This target is a DUF4031 domain-containing protein from the bacterial order Propionibacteriales. DUF stands for "domain of unknown function". The chain modelled here may be one domain of a longer protein.

Target sequence: MTVYVDDYRTEARVGHLTARWSHLMADSVAELVAFAGRLGLQPAWLQDKPGGVHFDVTDPTRTEAIRLGAVPIRCRSEEWRRVVDEARQQHSGPRRPRRYPVEPG

The binder is an antibody Fv, a heavy-chain variable domain paired with a light-chain variable domain. Residues are numbered sequentially along each chain, not by an antibody numbering scheme.

Starting design, heavy and light chains: VH: EVKLVESGGGLVQPGGSRKLSCAASGFTFNDHGMAWVRQAPGKGPEWVAFIRRGLDIAYYADTVTGRFTISRENAKNTLYLEMSSLRSEDTAMYYCARMGDGPEIFNVFDYWGQGTSVTVSS VL: DVVMTQTPLSLPVSLGDQASISCRSSQSLLYEGEFNFLHWYLQKPGQSPKLLIYKASNRFSGVPDRFSGSGSGTDFTLKISRVEAEDLGVYFCSQALQLPYTFGGGTKLEIK

Backbone model:
Amino acid sequence: MTVYVDDYRTEARVGHLTARWSHLMADSVAELVAFAGRLGLQPAWLQDKPGGVHFDVTDPTRTEAIRLGAVPIRCRSEEWRRVVDEARQQHSGPRRPRRYPVEPG
Amino acid sequence: EVKLVESGGGLVQPGGSRKLSCAASGFTFNDHGMAWVRQAPGKGPEWVAFIRRGLDIAYYADTVTGRFTISRENAKNTLYLEMSSLRSEDTAMYYCARMGDGPEIFNVFDYWGQGTSVTVSS
Amino acid sequence: DVVMTQTPLSLPVSLGDQASISCRSSQSLLYEGEFNFLHWYLQKPGQSPKLLIYKASNRFSGVPDRFSGSGSGTDFTLKISRVEAEDLGVYFCSQALQLPYTFGGGTKLEIK
Repeated sequence: MTVYVDDYRTEARVGHLTARWSHLMADSVAELVAFAGRLGLQPAWLQDKPGGVHFDVTDPTRTEAIRLGAVPIRCRSEEWRRVVDEARQQHSGPRRPRRYPVEPG
Repeated sequence: EVKLVESGGGLVQPGGSRKLSCAASGFTFNDHGMAWVRQAPGKGPEWVAFIRRGLDIAYYADTVTGRFTISRENAKNTLYLEMSSLRSEDTAMYYCARMGDGPEIFNVFDYWGQGTSVTVSS
Repeated sequence: DVVMTQTPLSLPVSLGDQASISCRSSQSLLYEGEFNFLHWYLQKPGQSPKLLIYKASNRFSGVPDRFSGSGSGTDFTLKISRVEAEDLGVYFCSQALQLPYTFGGGTKLEIK
């Protein structure tokens, strides 16, 4: 149904890449993975965590996501909390967290 | 009708350079990630490089990193592969491939060109 | 890297036979319990690869229903219910779970 990208845009080192990162989320994992594929993100980069299922995206990828129809949402807004709650429910319960490469920069 | 037509192959000496082109038609080029995939005689395909839609962001196989550059010219519907420091191991048929763009067909190369041959021979 | 192993390397058949081709990956291609990022291609003699099956079991546009894909995780099978002359060539599996994208070494389907 809908894909969202927040405005976290916070500098961090993820893997070997230092960039500003935000979170790409969706109403379902299937929608998230399909949309991310359109961006050229790899399925293995998905973060399946108790804090919510998402992709980490750099600023250029965030801009392209919005161009492709992702809904920008503000961190800590009511809408953001609803979206994060949904993303948390998507987490695969018994699976151990995997260390995945993230989008190289 | 989706068409991908590669050109620019041929015989080249080790250490030489070559630029391949892939002319795309029959689809909205800008909407698709694009790749180069090569195939040595009698072998399975080997992915070489991938360039994302809408961004100048590219990924490379370890075997070509630092020597090859993938790029695209969206205004001309053309994909490029610049190859330098060529080795005998780079001898292959080089295919241009389109990444699918849809809710069902994603993370898969759905159409391939006919290929252009590169032979690196001393 | 995800290693893709195909068996057999060569599969001699008579026209009308059922054929079965195996592909095994060095790690699971099943993602989030929903997607197997495993694809099948056919390369007919003198041609480039053509997509047959995507995400393990989905036939690409124009692919006859005598082709079917099955399997999950690390073990996948491509079946042809009745081989026709146009089906001859080399079949490749590939994975698109992660970079580098990798391909199997191929299975040549040929006449006995």

The site on the target combines two kinds of surface. One is greasy, built from helix residues such as Val29, Ala30 and Val33 together with Pro43 and Leu46, and the light chain covers most of it. The other is polar and charged, with Arg38, Glu64, Arg67 and Glu103 near the heavy chain and Asp48 near the light chain. In the starting model, heavy-chain Arg52, Arg53 and Tyr59 reach the target from CDR-H2, while light-chain Tyr31, Glu32, Phe35 and Phe37 do so from CDR-L1.

The structures and outcomes here are computed, not measured: each effect comes from comparing the interface scores that a structure prediction model gave two designs. Each variant was built on the working design, which was replaced only when a variant scored above it.

## Heavy-chain p.Tyr59Lys

The first variant replaced Tyr59, in CDR-H2, with lysine. It scored far below the working design, which stayed as it was. Tyr59 had rested against the target's Trp45 and Pro104. With lysine, the model could not place the complex with confidence, so there are no new contacts to read. A plausible reason is that lysine gives up an aromatic ring beside a tryptophan and a proline and puts a charge there instead.

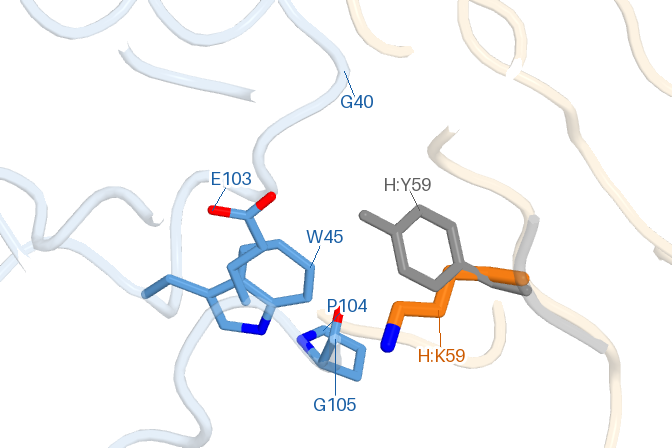
Heavy-chain p.Tyr59Lys laid onto the earlier design's pose, with the old side chain in gray, the new one in orange and target residues including Trp45 and Pro104 in blue. Dashes in these pictures mark polar contacts in a single prediction; the text goes by what most predictions agree on, which may be fewer bonds.

## Heavy-chain p.Tyr59Phe / light-chain p.Tyr31Arg

This variant paired a light substitution, tyrosine to phenylalanine, with a drastic one in CDR-L1, tyrosine to arginine. The predicted effect was strongly negative, and the working design was kept. Light-chain Tyr31 had packed against Val33, Pro43 and Leu46, and its side chain had hydrogen-bonded to the backbone of Pro43. No reliable pose came back for the pair. Arginine's charge may sit poorly on that greasy patch, but the two substitutions were not separated, so the loss of the Tyr59 hydroxyl could also have contributed.

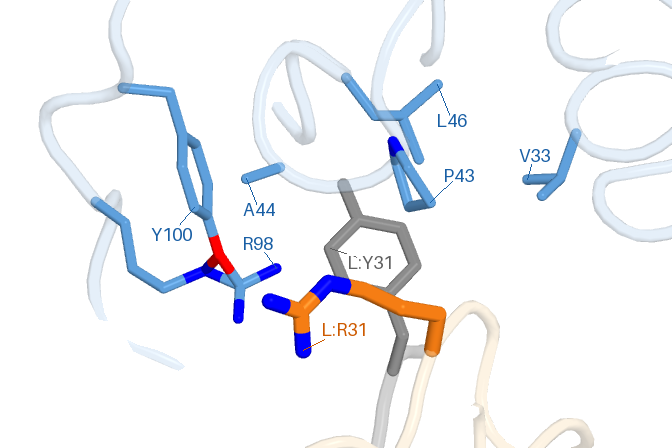
Light-chain p.Tyr31Arg laid onto the earlier design's pose, with target residues including Val33, Pro43 and Leu46.

## Heavy-chain p.Arg53Asp / light-chain p.Tyr31Asn

Here a CDR-H2 arginine became aspartate, and light-chain Tyr31 became asparagine. The calculation disfavored the pair by a large margin, so neither was carried forward. Arg53 had packed on Leu68 while lying close to the target's Arg38, a like charge. On charge alone, aspartate might have looked like an improvement, yet the model lost confidence in the complex. At position 31, asparagine is smaller and more polar than the tyrosine that had covered Val33, Pro43 and Leu46. With both changes made at once, it is impossible to say which did the harm.

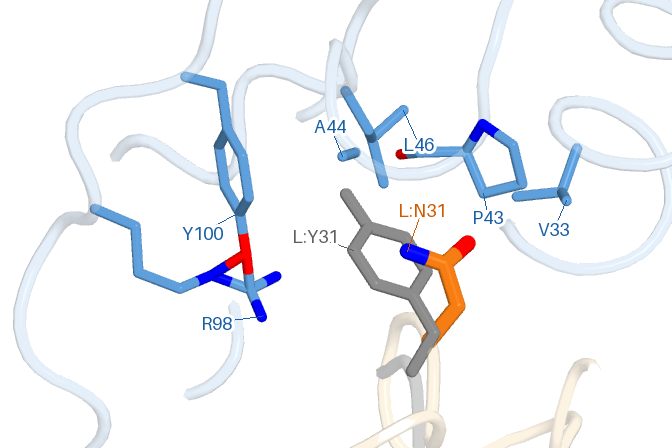
Light-chain p.Tyr31Asn laid onto the earlier design's pose, with target residues including Val33, Pro43 and Leu46.

## Heavy-chain p.Arg52Ile

Arg52, also in CDR-H2, was replaced by isoleucine. This single substitution scored far below the working design and was dropped. Arg52 had been doing several jobs at once: its side chain hydrogen-bonded to the backbone of Leu39 and to Thr61, formed a salt bridge with Glu103 and packed on Gly40. The isoleucine version gave no trustworthy pose. The likely reason is that an uncharged hydrocarbon side chain can make neither the salt bridge nor the hydrogen bonds.

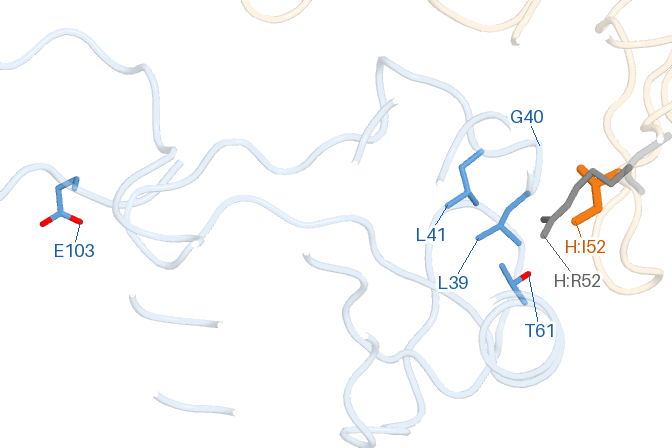
Heavy-chain p.Arg52Ile, with target residues including Leu39, Gly40, Thr61 and Glu103.

## Heavy-chain p.Phe29Val / light-chain p.Glu34Met

This variant trimmed Phe29 in CDR-H1 to valine and changed Glu34 in CDR-L1 to methionine. It scored above the working design and became the new one. Position 29 had no steady contact with the target before or after. Light-chain Glu34 had only grazed Ala30, whereas Met34 packed on both Val29 and Ala30, which fits a nonpolar side chain meeting a nonpolar surface. Elsewhere, heavy-chain Arg53 gained packing on Arg38 and Leu39 but also came near Arg67, and light-chain Glu32 lost its hydrogen bond to Ser92. The contacts point towards Met34, though the variant does not isolate it.

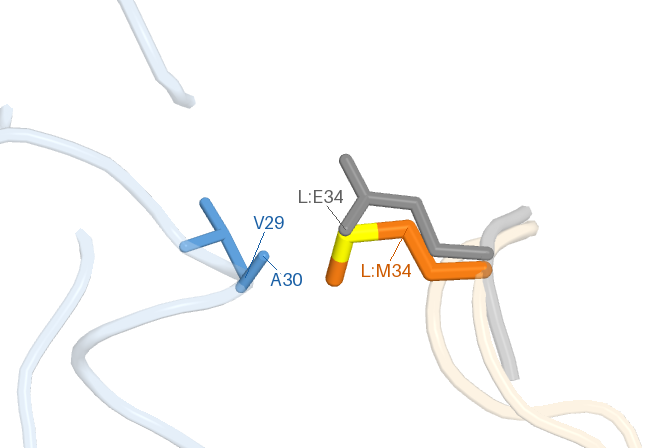
Light-chain p.Glu34Met, with target residues Val29 and Ala30.

## Heavy-chain p.Gly102Tyr

Gly102, in CDR-H3, was swapped for tyrosine. The predicted effect was negative and large, and the working design remained. Glycine had made only slight contact with Arg38, and the much bigger tyrosine found no steady contact at all. Losses appeared elsewhere: the salt bridge between heavy-chain Arg53 and Glu64, light-chain Glu32's packing on Val29, and light-chain Phe35's packing on Val33. One reading is that the added bulk disturbed how the whole binder settled.

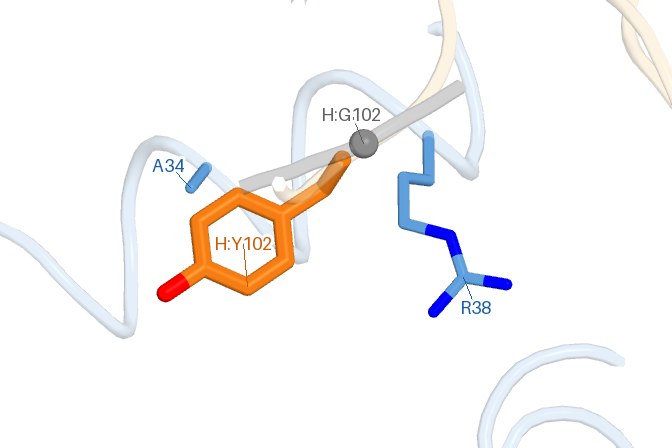
Heavy-chain p.Gly102Tyr, with target residues Ala34 and Arg38.

## Heavy-chain p.Tyr59Gly / light-chain p.Ala96Thr

Tyr59 was cut back to glycine, while Ala96 in CDR-L3 became threonine. Together they scored far below the working design and were set aside. Glycine has no side chain to offer, and the packing on Trp45 and Pro104 disappeared. Light-chain position 96 was marginal throughout: alanine lightly touched Gln42 and Pro43, and threonine touched only Pro43. Light-chain Glu32 also lost its packing on Val29, and Phe37 its packing on Val33. The missing ring at 59 is the more visible loss, but the pair was tested only as a pair.

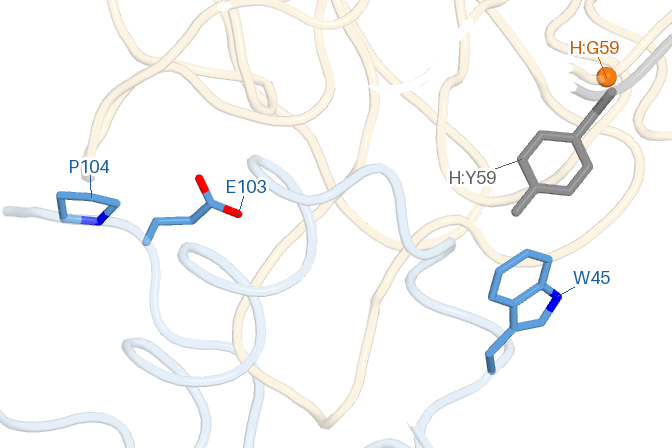
Heavy-chain p.Tyr59Gly, with target residues Trp45, Glu103 and Pro104.

## Heavy-chain p.Arg53Trp

Arg53 was replaced by tryptophan, with nothing else altered. The calculation strongly disfavored it, and arginine was retained. In the working design, Arg53 packed on Arg38, Leu39 and Leu68 and formed a salt bridge with Glu64, despite the like charges of Arg38 and Arg67 nearby. Tryptophan left the model without a confident placement. Its bulk and its lack of the positive charge that paired with Glu64 are both reasonable suspects.

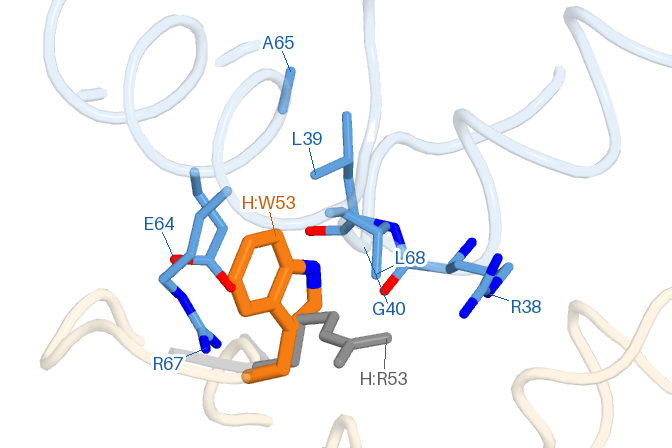
Heavy-chain p.Arg53Trp laid onto the earlier design's pose, with target residues including Arg38, Leu39, Glu64 and Leu68.

## Heavy-chain p.Arg52Met / light-chain p.Phe37Ser

This variant put methionine at heavy-chain position 52 and serine at light-chain position 37, in CDR-L1. It fell far below the working design, which was unchanged. Methionine is long but uncharged, so it cannot replace Arg52's salt bridge with Glu103. Phe37 had packed on Val33 and Pro43, a nonpolar surface that small, polar serine would be expected to cover poorly. No dependable pose emerged, and the two effects cannot be told apart.

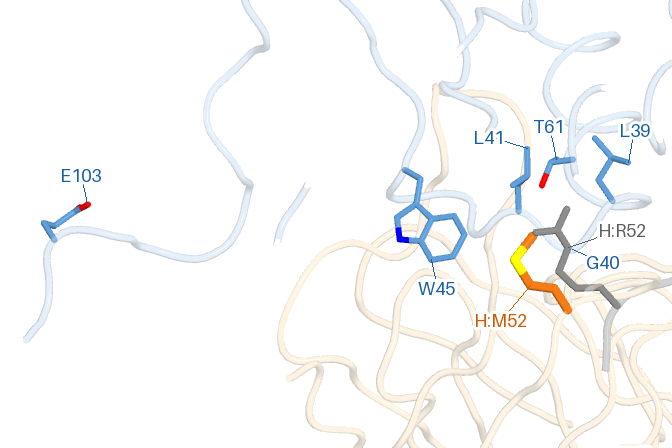
Heavy-chain p.Arg52Met, with target residues including Leu39, Gly40, Thr61 and Glu103.

## Heavy-chain p.Tyr59Met / light-chain p.Leu99Ser

Tyr59 became methionine, and Leu99 in CDR-L3 became serine. The pair scored below the working design, plainly but not drastically, and was not adopted. Met59 still packed on Trp45 and Pro104. Ser99 exchanged leucine's packing on Gln42 for hydrogen bonds to that residue from both its backbone and its side chain. Meanwhile light-chain Tyr101 lost its own hydrogen bond to Gln42 and its packing there. The new bonds at Gln42 may thus have come at a neighbour's expense, though the contacts do not settle which substitution cost more.

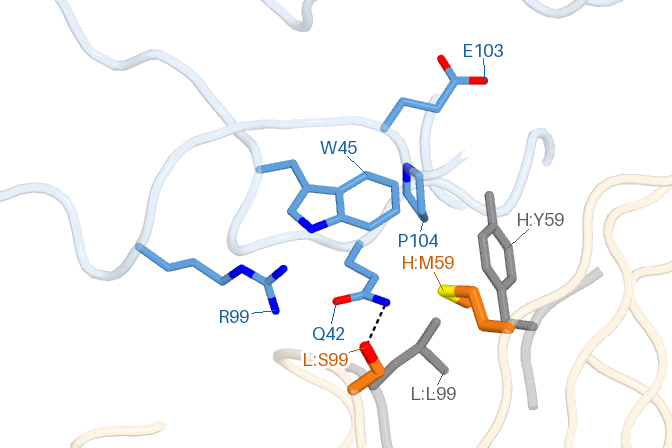
Heavy-chain p.Tyr59Met / light-chain p.Leu99Ser, with target residues including Gln42, Trp45 and Pro104.

## Light-chain p.Glu32Lys / p.Leu97Met

Both substitutions were in the light chain: Glu32 in CDR-L1 to lysine, and Leu97 in CDR-L3 to methionine. The predicted effect was positive, and the pair was carried forward. Glu32 had formed a salt bridge with the target's Arg95 but sat near Asp48, another negative charge. Lys32 gave up the Arg95 partner and formed a salt bridge with Asp48, along with side-chain hydrogen bonds to the backbone of Gln90 and to Ser92. It kept its packing on Val29, Leu46 and Asp48. Position 97 held its backbone-to-backbone hydrogen bond with Ala44. Replacing a repulsion with an attraction at Asp48 is the likeliest explanation, but Met97 cannot be ruled out as a contributor.

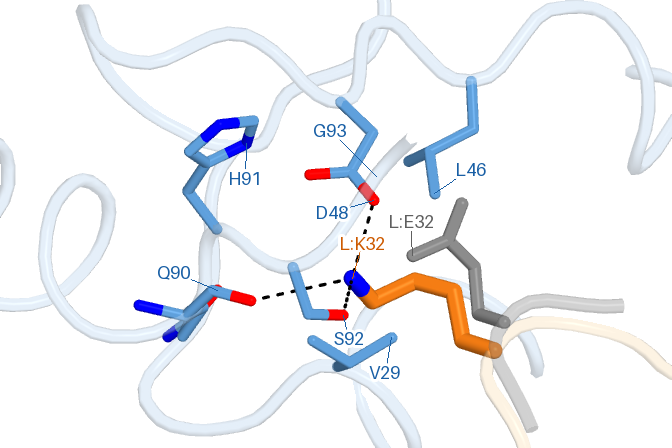
Light-chain p.Glu32Lys, with target residues including Asp48, Gln90 and Ser92.

## Heavy-chain p.Arg52Asn / light-chain p.Lys32Tyr

Asparagine replaced heavy-chain Arg52, and tyrosine replaced the new light-chain Lys32. The variant scored below the working design, which was kept. Asn52 held on to the hydrogen bond to the backbone of Leu39 but lost the bond to Thr61, the salt bridge with Glu103 and the packing on Gly40 and Thr61. Tyr32 still packed on Val29, Leu46 and Asp48 and hydrogen-bonded to Asp48, without the salt bridge or the bonds to Gln90 and Ser92. Heavy-chain Arg53 also lost its packing on Leu39. Both positions gave up a charge pairing, which probably matters, in unknown proportion.

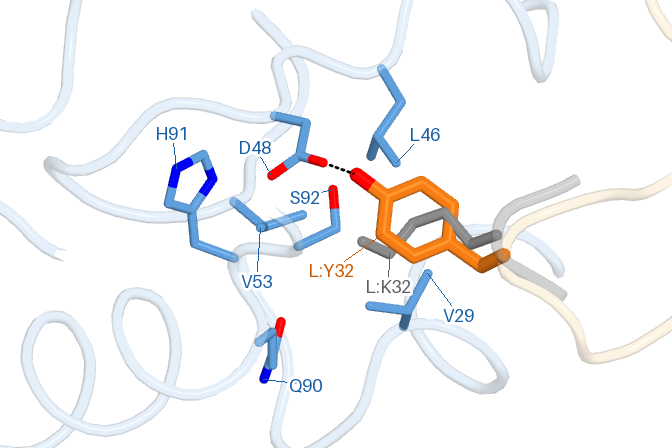
Light-chain p.Lys32Tyr, with target residues including Val29, Leu46, Asp48 and Gln90.

## Light-chain p.Lys32Gln / p.Tyr101Ser

Lys32 became glutamine, and Tyr101 in CDR-L3 became serine. The calculation disfavored this pair heavily, and the working design stood. Tyr101 had packed on Gln42 and hydrogen-bonded to it, while Lys32 held the salt bridge with Asp48. Glutamine is polar but uncharged, and serine has no ring. Since the complex could not be modelled confidently, the cause can be narrowed no further than the pair.

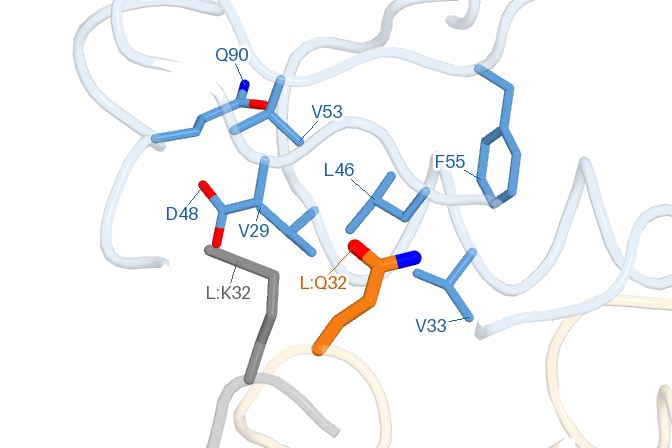
Light-chain p.Lys32Gln laid onto the earlier design's pose, with target residues including Val29, Leu46, Asp48 and Gln90.

## Heavy-chain p.Arg53Met / light-chain p.Lys32Asn

This variant removed two positive charges, with methionine at heavy-chain 53 and asparagine at light-chain 32. It landed far below the working design and was discarded. Met53 kept the packing on Arg38, Leu39 and Leu68 but not the salt bridge with Glu64. Asn32 kept only packing on Val29 and the hydrogen bond to Ser92, losing Asp48 altogether. In CDR-H3, heavy-chain Asp101 also lost its salt bridge with Arg38. The shared theme is lost charge pairing, a likely but unproven cause.

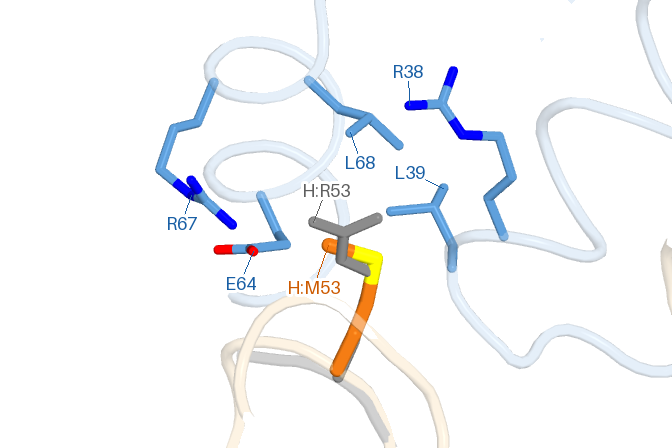
Heavy-chain p.Arg53Met, with target residues including Arg38, Leu39, Glu64 and Leu68.

## Light-chain p.Tyr31Leu

Tyr31 was changed to leucine, alone. The variant scored above the working design and took its place. Leu31 packed on the same three residues, Val33, Pro43 and Leu46, but no longer hydrogen-bonded to the backbone of Pro43. On contacts alone this is a net loss, so they do not explain the gain. A compact, wholly nonpolar side chain may simply suit this greasy patch better.

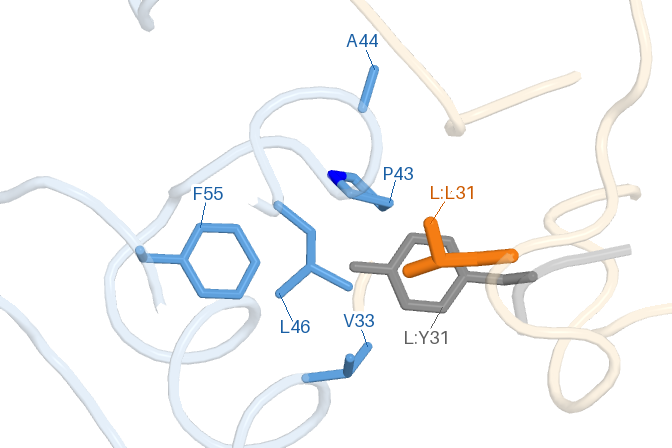
Light-chain p.Tyr31Leu, with target residues including Val33, Pro43 and Leu46.

## Heavy-chain p.Phe50Leu / light-chain p.Met97Glu

Leucine replaced Phe50 in CDR-H2, and glutamate replaced light-chain Met97. The variant scored level with the working design, so no change was made. Leu50 lost the packing on Gly40 and only skimmed Gln42. Glu97 preserved both the backbone-to-backbone hydrogen bond with Ala44 and the packing on it. That bond does not involve the side chain, which may be why so different a residue was tolerated.

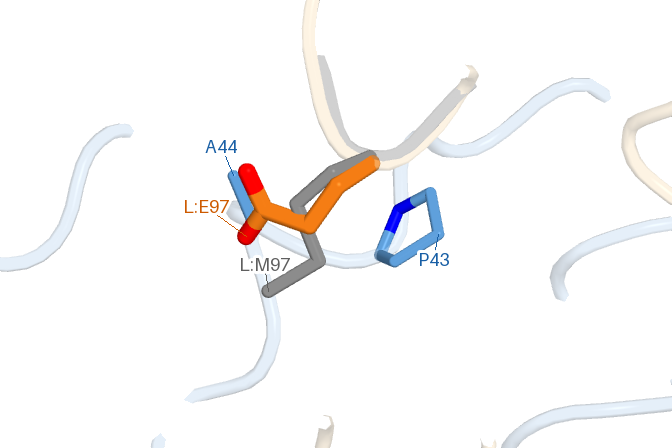
Light-chain p.Met97Glu, with target residues Pro43 and Ala44.

## Heavy-chain p.Gly54Tyr / light-chain p.Lys32Gln

Gly54, in CDR-H2, became tyrosine, and light-chain Lys32 became glutamine. The predicted effect was close to nil, and the working design was retained. Tyr54 packed on Glu64 and Arg67 and hydrogen-bonded to Arg67, where glycine had made only slight contact. Against that, heavy-chain Arg53 lost its packing on Leu39, and Leu55 its packing on Glu64. Gln32 kept hydrogen bonds to Asp48 and Ser92 and packing on Val29, but not the salt bridge. Gains and losses may have offset each other.

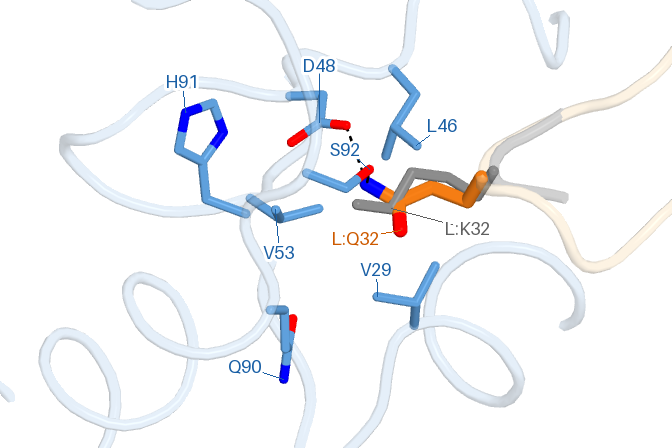
Light-chain p.Lys32Gln, with target residues including Val29, Asp48, Gln90 and Ser92.

## Heavy-chain p.Asn107Asp / light-chain p.Lys32Tyr

Asn107 in CDR-H3 became aspartate, while light-chain Lys32 became tyrosine. This pair was scored about even with the working design and was not adopted. Asp107 packed on Pro43 just as asparagine had. Tyr32 packed on Val29, Leu46, Asp48 and Ser92, and its side chain kept the hydrogen bond to the backbone of Gln90. That broader packing may have made up for the missing salt bridge.

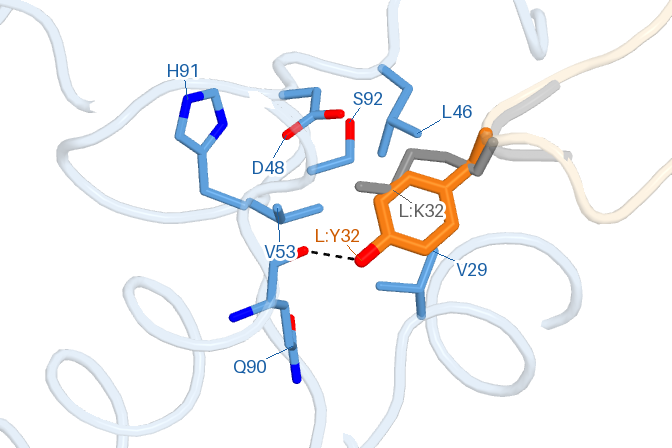
Light-chain p.Lys32Tyr, with target residues including Val29, Leu46, Asp48 and Ser92.

## The best design

The best design overall is the variant that introduced light-chain Leu31. Relative to the start, it carries heavy-chain p.Phe29Val and light-chain p.Tyr31Leu / p.Glu32Lys / p.Glu34Met / p.Leu97Met. It scores far above the starting design, and its interface is modelled with confidence. Whether it binds is unknown.

Final design, heavy and light chains: VH: EVKLVESGGGLVQPGGSRKLSCAASGFTVNDHGMAWVRQAPGKGPEWVAFIRRGLDIAYYADTVTGRFTISRENAKNTLYLEMSSLRSEDTAMYYCARMGDGPEIFNVFDYWGQGTSVTVSS VL: DVVMTQTPLSLPVSLGDQASISCRSSQSLLLKGMFNFLHWYLQKPGQSPKLLIYKASNRFSGVPDRFSGSGSGTDFTLKISRVEAEDLGVYFCSQAMQLPYTFGGGTKLEIK

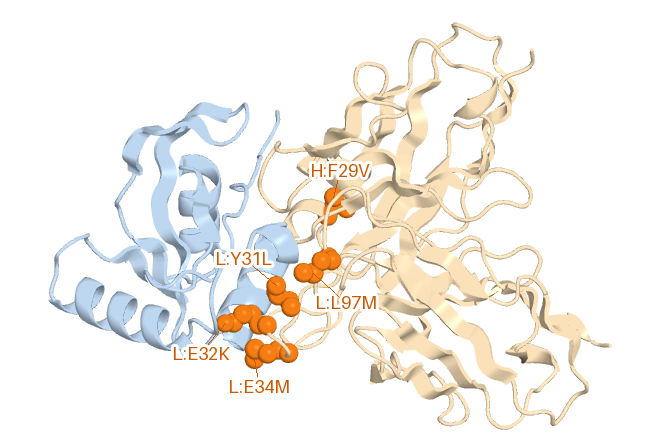
The whole final complex, with the target in pale blue, the binder in pale orange and the side chains that differ from the start as orange spheres.

## What this target wants from a binder

The predictions favor a heavy chain that keeps its CDR-H2 anchors. Position 52 wants arginine, which can pair with Glu103 and hydrogen-bond to Thr61 and the Leu39 backbone. Isoleucine alone was heavily disfavored, and methionine and asparagine scored lower in pairs. Position 53 also favors arginine, even with Arg38 and Arg67 close by: tryptophan alone was heavily disfavored, as were pairs containing aspartate or methionine. At 59, tyrosine against Trp45 and Pro104 outscored every alternative, although only lysine was tested by itself. In CDR-H3, Gly102 is best left small.

On the light chain, the predictions favor nonpolar side chains over the greasy patch. Leucine at 31 has the clearest support, because it was tested alone. Methionine at 34 fits the same pattern but arrived with another substitution. Phe37 is probably worth keeping too, though its only replacement, serine, was tested alongside a change at Arg52.

Position 32 faces Asp48 and suits a positive charge. Lysine arrived in a favorable pair, but it is not strictly required: glutamine and tyrosine each appeared in one variant that held level and another that scored lower. Position 97 seems forgiving, since its backbone does much of the work. Around Gln42, pairs that put serine at 99 or 101 scored lower, so Leu99 and Tyr101 are sensible to keep.

Above all, the predictions advise against giving up the charge pairings of Arg52 and Arg53, adding bulk at Gly102, or placing polar or charged side chains against Val33, Pro43 and Leu46.